# Nanobody side chains against a helical metal-sensor domain

## The two chains and the site

The target is a periplasmic heavy metal sensor from Prevotella, possibly just one domain of it. The binder is a nanobody, numbered sequentially along the chain shown. Everything said here about structure or binding was computed, and nothing was measured.

Target sequence: MISKRCHIIRNMKYRRIVLAVCALLSFVQMTAQRRFDPDRFKAELHRFIKAEVRLNRQETARLFPIYDEMMAKQRPVFDRLRSLHKAKPASDREAREMIKKADGLEIQLRQVEQRYHQEMLKVIPGRKLLEVLEAERKFHRQTFRRMAEEGRAKK

Starting binder sequence: QVQLVETGGGLVQAGGSLRLSCVASGGTSGIYFMGWFRQAPGKERDFVAGIFVRSGLAYYQDSVKGRFTISRDNAKNTVYLQMNSLKPEDTAVYYCKAEGPYGYGDADDPFVWGRGTLVTVSS

Computed backbone of the complex, before any changes:
């Protein structure tokens, strides 16, 4: 894309600067093309659940705010788990403490899930909640099978 | 970010078996679906098998059902692909893929790929 422009400059000092700029511009373009859009992902998930489960208008309006709140409550727990896995313990004692903390965070994720499932049961029938959970699994299976838009093998 | 490393590829005769391993590291607690894709020379990358990490529910492409088995060892953050009754058509680079939590990350893509491991099945 930019290689011809990079070759216009013949001064050796500026050649490195131009190459760095060309590389930077290519990197920015690539990262912009590959950025994950969490709002689009959430909208696709909502649309998929709505299509798979015959929720009426009122059930839809009541369910999804609760569902989204559950995801929002889980986010900081996932972030803390991610941070723990990036850390390197300085001792075996510290490693054992990290394991205990990670286990506690995993339990918290399940407790959040359990609490929000109970809230969802207040606004939709239990059979429909089971269908919502199946739809969620189908959505993940289908999105997992899609090739990323980053233009993998065909480029 | 999660990092995936595949091992276990190699050369094997038709009818033989191989076991691929995919080890996940770096923030693995949010992973809930993992699987394998393969890319034969000149072909697009195709889904092979996948598994929900917590439940163990597994899914397979039709062409490998009954021959391949995906399994998990959550204690080791590892997913295996046992490949039996291998055919020359199974020759490909096999890639591990993982999916993390949805609807959360600041722009973090929930999907991660490994670098791949080559499987060659000779006639």
């Amino acid at each position: 894309m930019i290689s011809k422009r990079c070759h216009i400059i013949r001064n050796m000092k500026y050649r490195r600067i131009v190459l760095a700029v060309c590389a930077l511009l290519s990197f920015v373009q690539m990262t912009a093309q590959r950025r994950f859009d969490p709002d689009r992902f959430k909208a696709e998930l909502h649309r998929f659940i709505k299509a798979e489960v015959r929720l009426n208008r009122q059930e839809t309006a009541r369910l999804f705010p609760i569902y989204d709140e559950m995801m929002a409550k889980q986010r900081p727990v996932f972030d803390r788990l991610r941070s723990l896995h990036k850390a390197k313990p300085a001792s075996d004692r510290e490693a054992r403490e990290m394991i205990k903390k990670a286990d506690g965070l995993e339990i918290q994720l399940r407790q959040v899930e359990q609490r929000y499932h109970q809230e969802m049961l207040k606004v939709i029938p239990g059979r429909k909640l089971l269908e919502v959970l199946e739809a969620e699994r189908k959505f993940h299976r289908q999105t997992f099978r899609r090739m990323a838009e980053e233009g993998r093998a065909k480029k | 970010q999660v990092q995936l490393v595949e091992t276990g590829g190699g050369l094997v005769q038709a009818g033989g078996s191989l076991r691929l391993s995919c080890v996940a590291s770096g923030g693995t607690s949010g992973i809930y679906f993992m699987g394998w894709f393969r890319q034969a020379p000149g072909k697009e990358r195709d889904f092979v098998a996948g598994i929900f990490v917590r439940s163990g529910l597994a899914y397979y492409q039709d062409s490998v059902k009954g021959r391949f088995t995906i399994s998990r060892d959550n204690a080791k953050n590892t997913v295996y692909l046992q490949m039996n009754s291998l055919k020359p058509e199974d020759t490909a680079v096999y890639y591990c893929k993982a999916e993390g939590p949805y609807g959360y990350g600041d722009a973090d893509d929930p999907f991660v790929w490994g670098r791949g491991t080559l499987v060659t099945v000779s006639s």

The site lies mostly on target helices. It mixes greasy residues (Phe41, Met71, Phe78, Phe144) with many positive ones (Arg75, Arg110, Arg137, Arg141, Arg145), plus His85, His140 and the acidic Glu106. In the starting binder, CDR3 covered the greasy part, CDR2 lay over the arginines, and CDR1 reached His85, Glu106, His140 and Phe144.

Each variant was built on the template, meaning the best design so far. A variant predicted to bind better became the new template with all its swaps; otherwise the template stayed.

## CDR3 over Phe41, His140 and Phe144

The first variant put aspartate in place of Gly35, tryptophan in place of Tyr102 and leucine in place of Asp109. For this variant, the predicted strength of binding shrank. In the template, Gly35 grazed the target's Phe144, Tyr102 packed against Phe41 and Met71, and Asp109 lay against Phe36. The model gave no reliable pose for the variant, so its new contacts can't be read. A charge beside greasy Phe144 may have hurt, but the three swaps can't be separated.

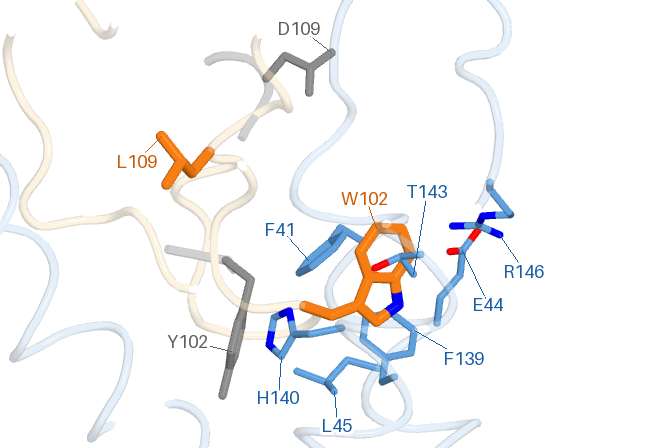
Tryptophan in place of Tyr102 and leucine in place of Asp109, near target residues Phe41, His140 and Thr143, with the old side chains gray, the new ones orange and the target's residues blue. Each close-up shows one of several predicted models, with close polar atoms joined by dashes; the discussion ignores those that don't recur across predictions.

Next came a single swap, tyrosine in place of Glu99. With it introduced, the predicted verdict for binding was severe impairment. Glu99 had hydrogen-bonded to the target's His140 and packed on His140 and Phe144. Tyrosine can do both in principle, so the contacts don't explain the loss. Its greater bulk in that template is one possible cause.

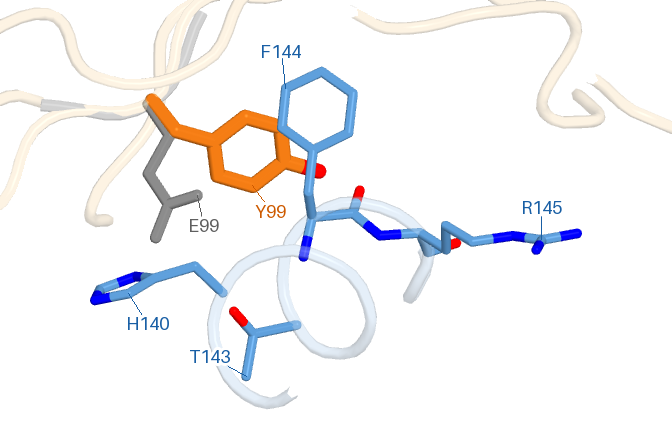
Tyrosine in place of Glu99, laid onto the template's pose beside target residues His140, Thr143 and Phe144.

Another variant carried tyrosine in place of Gly30, leucine in place of Gly105 and leucine in place of Phe111. The sequence containing them was predicted to bind the target much more loosely. Gly30 had no steady contact and Gly105 only brushed the target's Arg75, while Phe111 packed on Thr143 and Phe144. Two glycines gave way to far larger side chains, so crowding is a plausible reason, though not an isolated one.

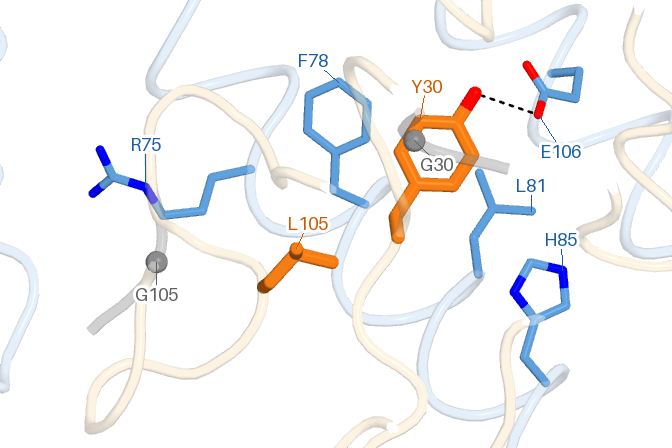
Tyrosine in place of Gly30 and leucine in place of Gly105, near target residues Arg75, Phe78, His85 and Glu106.

## Charge pairs and the Thr143 contact

Tyrosine in place of Arg54, glutamate in place of Gly103 and serine in place of Asp106 were applied together. Contact with the target was predicted to weaken greatly. Arg54 had formed a salt bridge with the target's Glu106, despite sitting near the like-charged Arg110, and Asp106 had paired with Arg75. Gly103 had no steady contact. Neither tyrosine nor serine carries a charge to keep those pairs, which probably contributed.

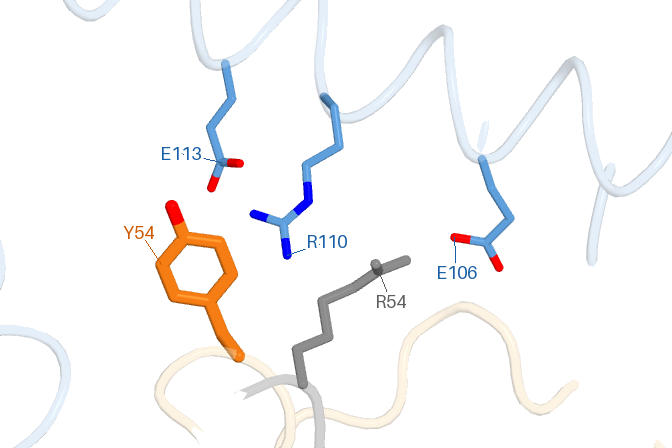
Tyrosine in place of Arg54, laid onto the template's pose near target residues Glu106, Arg110 and Glu113.

The following variant had one swap, aspartate in place of Phe111. Per the model, it probably lowered affinity for the target by a wide margin. Phe111 had packed on the target's Thr143 and Phe144. Aspartate is smaller and charged, so it likely gave up that greasy contact. Here the loss belongs to one position.

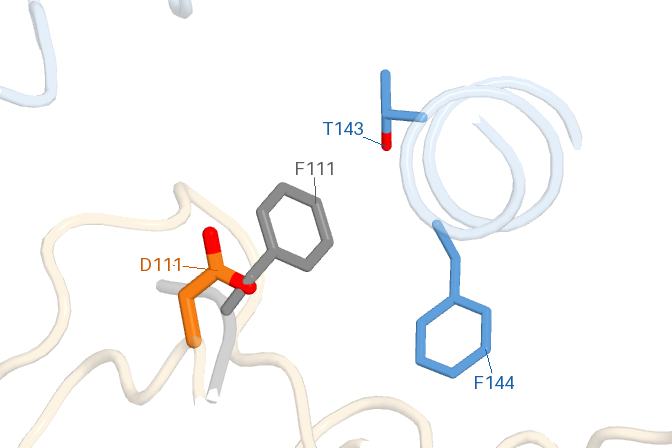
Aspartate in place of Phe111, laid onto the template's pose beside target residues Thr143 and Phe144.

## CDR1 and its neighbors near His140 and Phe144

Phenylalanine in place of Ser29, tyrosine in place of Gly35 and methionine in place of Phe111 made up the next variant. Its predicted strength of binding shrank sharply. Ser29 had hydrogen-bonded to the target's His85 and Glu106, which a phenylalanine side chain cannot do. That may be part of the cause, but Gly35 and Phe111, both close to Phe144, changed too.

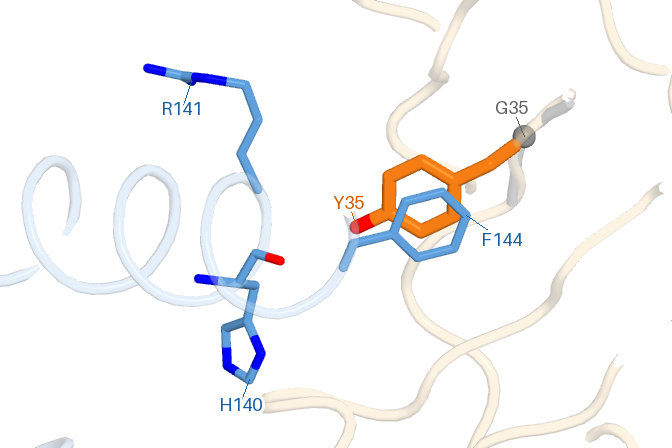
Tyrosine in place of Gly35, laid onto the template's pose near target residues His140, Arg141 and Phe144.

Then came leucine in place of Gly35, arginine in place of Tyr59 and tryptophan in place of Phe111. With these introduced, the predicted verdict for binding was again severe impairment. Tyr59 had packed on the target's Arg141. Arginine there sets positive charge against positive charge, a likely penalty, though the other two swaps may share the blame.

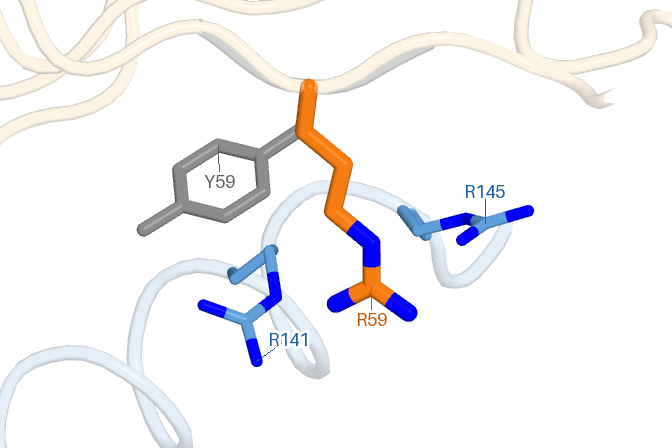
Arginine in place of Tyr59, laid onto the template's pose near target residues Arg141 and Arg145.

A further variant combined phenylalanine in place of Ser29, valine in place of Met34 and asparagine in place of Glu99. This sequence was predicted to bind the target far more loosely. Met34 had only skimmed Phe144, but Ser29 and Glu99 both supplied hydrogen bonds, to His85 and Glu106 and to His140. Phenylalanine again could not replace the serine's, which may have mattered.

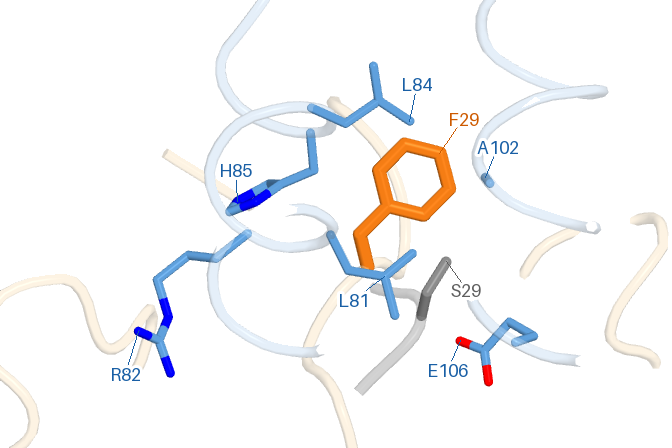
Phenylalanine in place of Ser29, near target residues Arg82, His85 and Glu106.

Leucine in place of Phe33 was tried alone. When it was applied, contact with the target was predicted to strengthen, and the swap entered the template. Phe33 had packed on the target's Phe144; Leu33 packed on both His140 and Phe144. A smaller side chain that is still greasy seems to have suited this spot better.

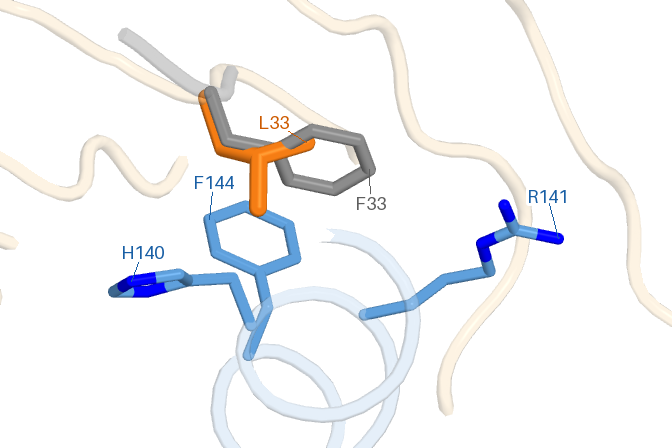
Leucine in place of Phe33, beside target residues His140, Arg141 and Phe144.

On that template, aspartate replaced Leu33, tyrosine replaced Glu99 and isoleucine replaced Pro110. Per the model, the trio probably boosted affinity for the target, and all three were carried forward. Asp33 kept Phe144 but gave up His140. Tyr99 kept its hydrogen bond to His140 and packed on Phe41, His140, Thr143 and Phe144. Ile110 touched Phe41 as well as Phe36. Elsewhere, Pro101 moved from Phe78 to Phe41 and His140, Tyr59 gained Phe144, Asp109 lost Phe36 and Phe111 lost Phe144.

Tyrosine at 99 had failed alone, so its surroundings evidently matter. A smaller residue at 33 may have made room for it, but no variant tested that separately.

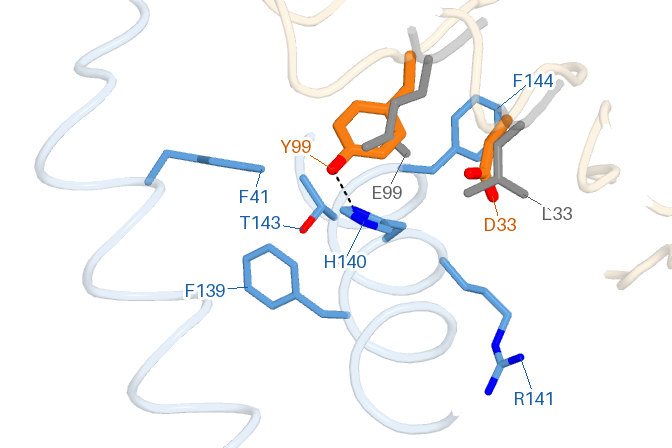
Tyrosine in place of Glu99 and aspartate in place of Leu33, near target residues Phe41, His140, Thr143 and Phe144.

## The His85 edge and the Phe78 pocket

Aspartate in place of Gly27 came next, by itself. For this variant, the predicted strength of binding shrank severely. Gly27 had done no more than graze the target's His85. With positive Arg82 and Lys86 nearby, charge alone would not forecast such a loss, and the contacts don't explain it.

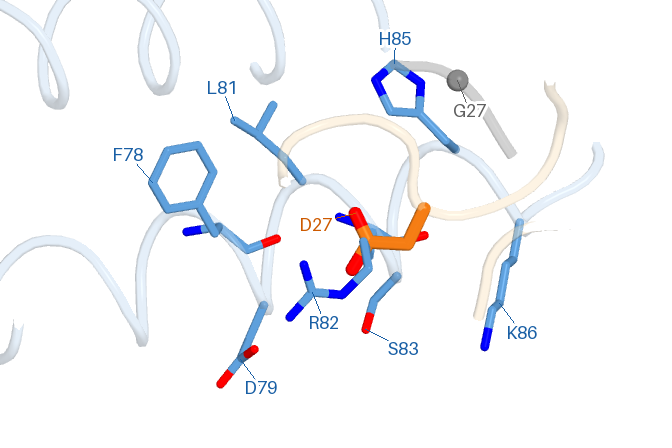
Aspartate in place of Gly27, laid onto the template's pose near target residues Arg82, His85 and Lys86.

The next variant placed leucine at Gly26, phenylalanine at Tyr102 and tyrosine at Phe111. With all three introduced, the predicted verdict for binding was improvement, and they joined the template. Leu26 packed on the target's His85, which Gly26 had merely grazed. Phe102 kept its packing on Met71, Gln74, Arg75 and Phe78; the hydrogen bond to Gln74 went, and one from the residue's backbone to Arg82 appeared. Tyr111 stayed on Thr143, exchanged Met147 for Glu149, and added a side-chain hydrogen bond to the backbone of Thr143.

Around them, Lys97 hydrogen-bonded to the backbone of Arg146, the backbone of Gly105 bonded to Lys86, and Trp113 packed on Met147. Glu44 lost Arg152, and Tyr99 lost Phe41. The added contacts fit the gain, without showing which swap earned it.

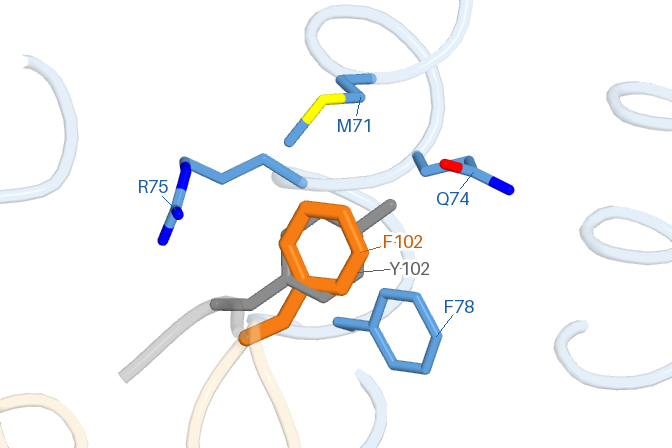
Phenylalanine in place of Tyr102, among target residues Met71, Gln74, Arg75 and Phe78.

## CDR2 over the arginines, CDR3 over the phenylalanines

Leucine in place of Phe52, aspartate in place of Ile110 and alanine in place of Tyr111 followed. The sequence containing them was predicted to bind the target much more loosely. Phe52 had packed on the target's Arg137, Ile110 on Phe36 and Phe41, and Tyr111 on Thr143 and Glu149. Aspartate is a poor match for two greasy rings, a likely contributor among three.

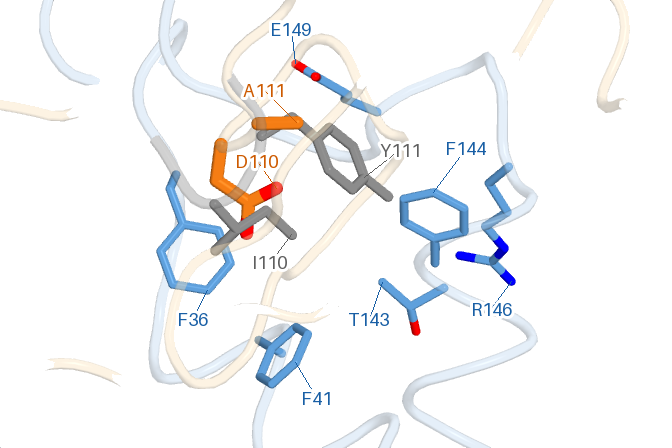
Aspartate in place of Ile110 and alanine in place of Tyr111, laid onto the template's pose near target residues Phe36, Phe41, Thr143 and Glu149.

Another trio was leucine in place of Phe52, serine in place of Tyr59 and leucine in place of Asp106. When it was applied, contact with the target was predicted to weaken greatly. Tyr59 had packed on Arg141, Phe144 and Arg145, and Phe52 on Arg137, while Asp106 merely skirted Lys86. Serine is too small to cover what tyrosine did, which probably cost contact.

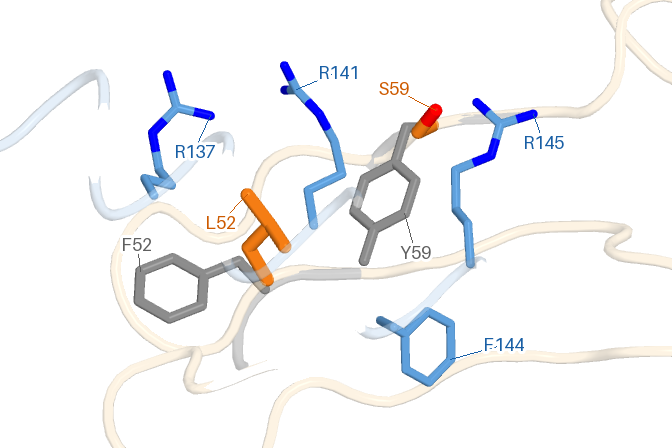
Serine in place of Tyr59 and leucine in place of Phe52, laid onto the template's pose near target residues Arg137, Arg141, Phe144 and Arg145.

Alanine in place of Pro101 was a lone swap. Per the model, it probably lowered affinity for the target. Pro101 had packed on Phe41 and His140, whereas Ala101 just skimmed Arg82. Phe102 next door also lost Met71, Gln74 and Arg75. The smaller side chain likely left the greasy contact unfilled.

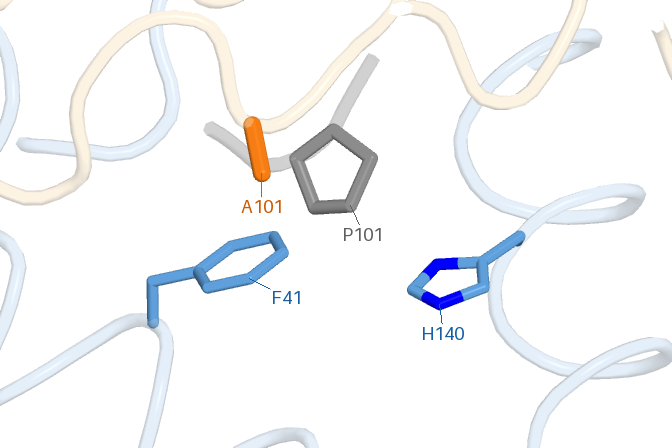
Alanine in place of Pro101, near target residues Phe41 and His140.

## CDR1 and CDR3 across the helices

Methionine in place of Asp33, tyrosine in place of Phe102 and aspartate in place of Tyr111 formed one variant. Its predicted strength of binding shrank severely. Asp33 had packed on Phe144, Phe102 on the Phe78 pocket, and Tyr111 on Thr143 and Glu149. Aspartate at 111 had already failed alone in the starting binder, and here it would also sit near negative Glu149, so it is the likeliest culprit, though not a proven one.

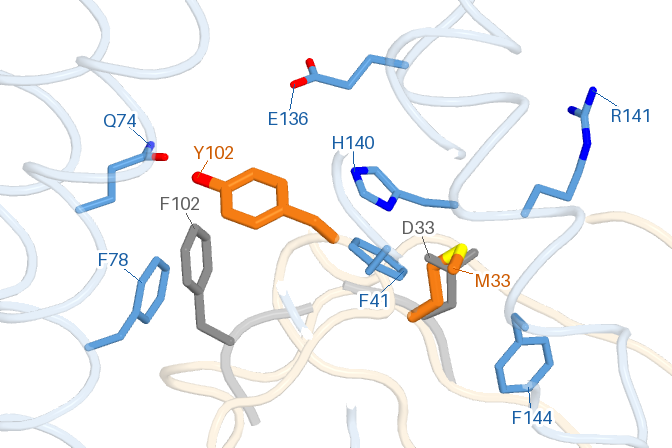
Tyrosine in place of Phe102 and methionine in place of Asp33, laid onto the template's pose near target residues Gln74, Phe78, His140 and Phe144.

Asparagine in place of Leu57, proline in place of Gly105 and tyrosine in place of Asp109 came together. With them introduced, the predicted verdict for binding was severe impairment. Leu57 had packed on Arg137, and the backbone of Gly105 had hydrogen-bonded to Lys86. Asp109 sat close to like-charged Glu149, so removing its charge should have helped; the loss probably arose from something else.

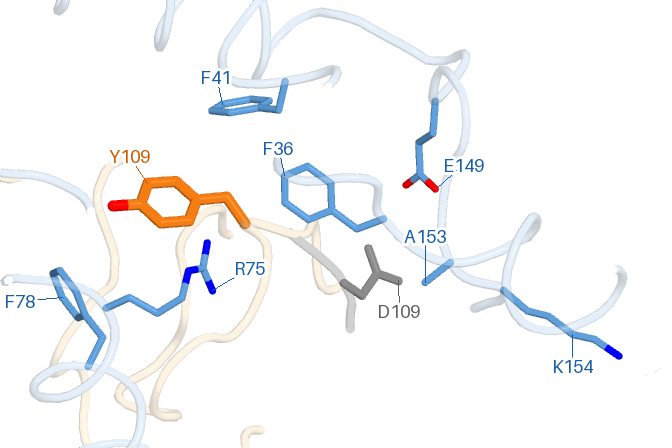
Tyrosine in place of Asp109, laid onto the template's pose near target residues Phe36, Phe41 and Glu149.

Isoleucine in place of Leu26, isoleucine in place of Lys97 and tyrosine in place of Pro101 were also combined. This sequence was predicted to bind the target far more loosely. Leu26 had packed on His85 and Pro101 on Phe41 and His140, while the Lys97 side chain had hydrogen-bonded to the backbone of Phe144 and Arg146. Isoleucine cannot make those hydrogen bonds, a probable part of the loss.

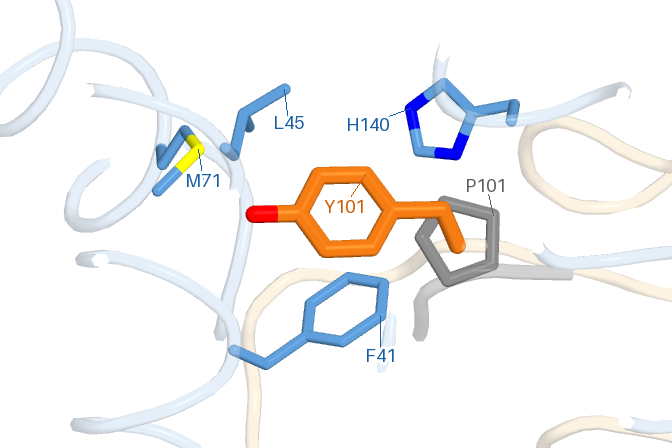
Tyrosine in place of Pro101, near target residues Phe41, Met71 and His140.

## The whole interface

The best design overall was the template holding Leu26, Asp33, Tyr99, Phe102, Ile110 and Tyr111. It was predicted to bind far better than the starting binder, with a confident modelled interface.

Final binder sequence: QVQLVETGGGLVQAGGSLRLSCVASLGTSGIYDMGWFRQAPGKERDFVAGIFVRSGLAYYQDSVKGRFTISRDNAKNTVYLQMNSLKPEDTAVYYCKAYGPFGYGDADDIYVWGRGTLVTVSS

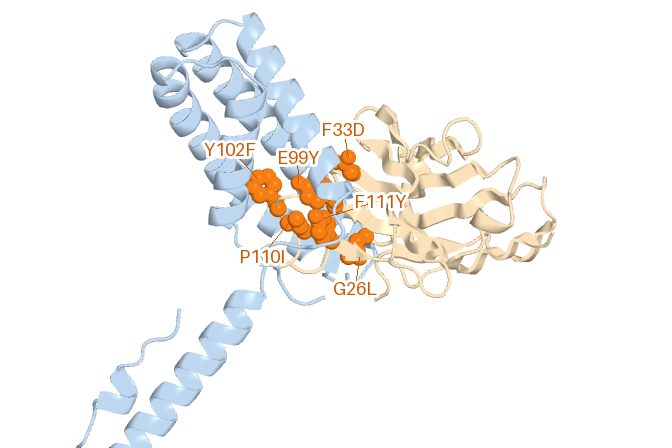
The whole final complex, with the target pale blue, the binder pale orange and the side chains that differ from the start shown as orange spheres.

## What this target wants from a binder

The predictions favor a CDR3 that is mostly greasy and aromatic. Position 102 wants an aromatic ring among Met71, Gln74, Arg75 and Phe78; phenylalanine and tyrosine both appeared in working templates. Proline at 101 is worth keeping, since alanine alone did worse. Isoleucine at 110 suits Phe36 and Phe41, and tyrosine at 111 suits Thr143, although both arrived in groups. Aspartate at 111 is the clearest thing to avoid, having failed alone and again in a trio.

Positions 33 and 99 are best considered together. Leucine beat phenylalanine at 33, and aspartate then worked alongside Tyr99, yet tyrosine at 99 failed in the original setting.

Polar and charged contacts matter at the edges: Ser29 and Arg54 toward Glu106, and Lys97 toward the backbone of Phe144 and Arg146. Phe52, Leu57 and Tyr59 cover the arginines, where added positive charge looks unwise. Every replacement at these six positions sat in a losing group, so keeping them is the cautious reading, not a proven rule. Gly27 should stay, as aspartate there failed alone for reasons the contacts don't show. Asp109, close to Glu149, remains an open question.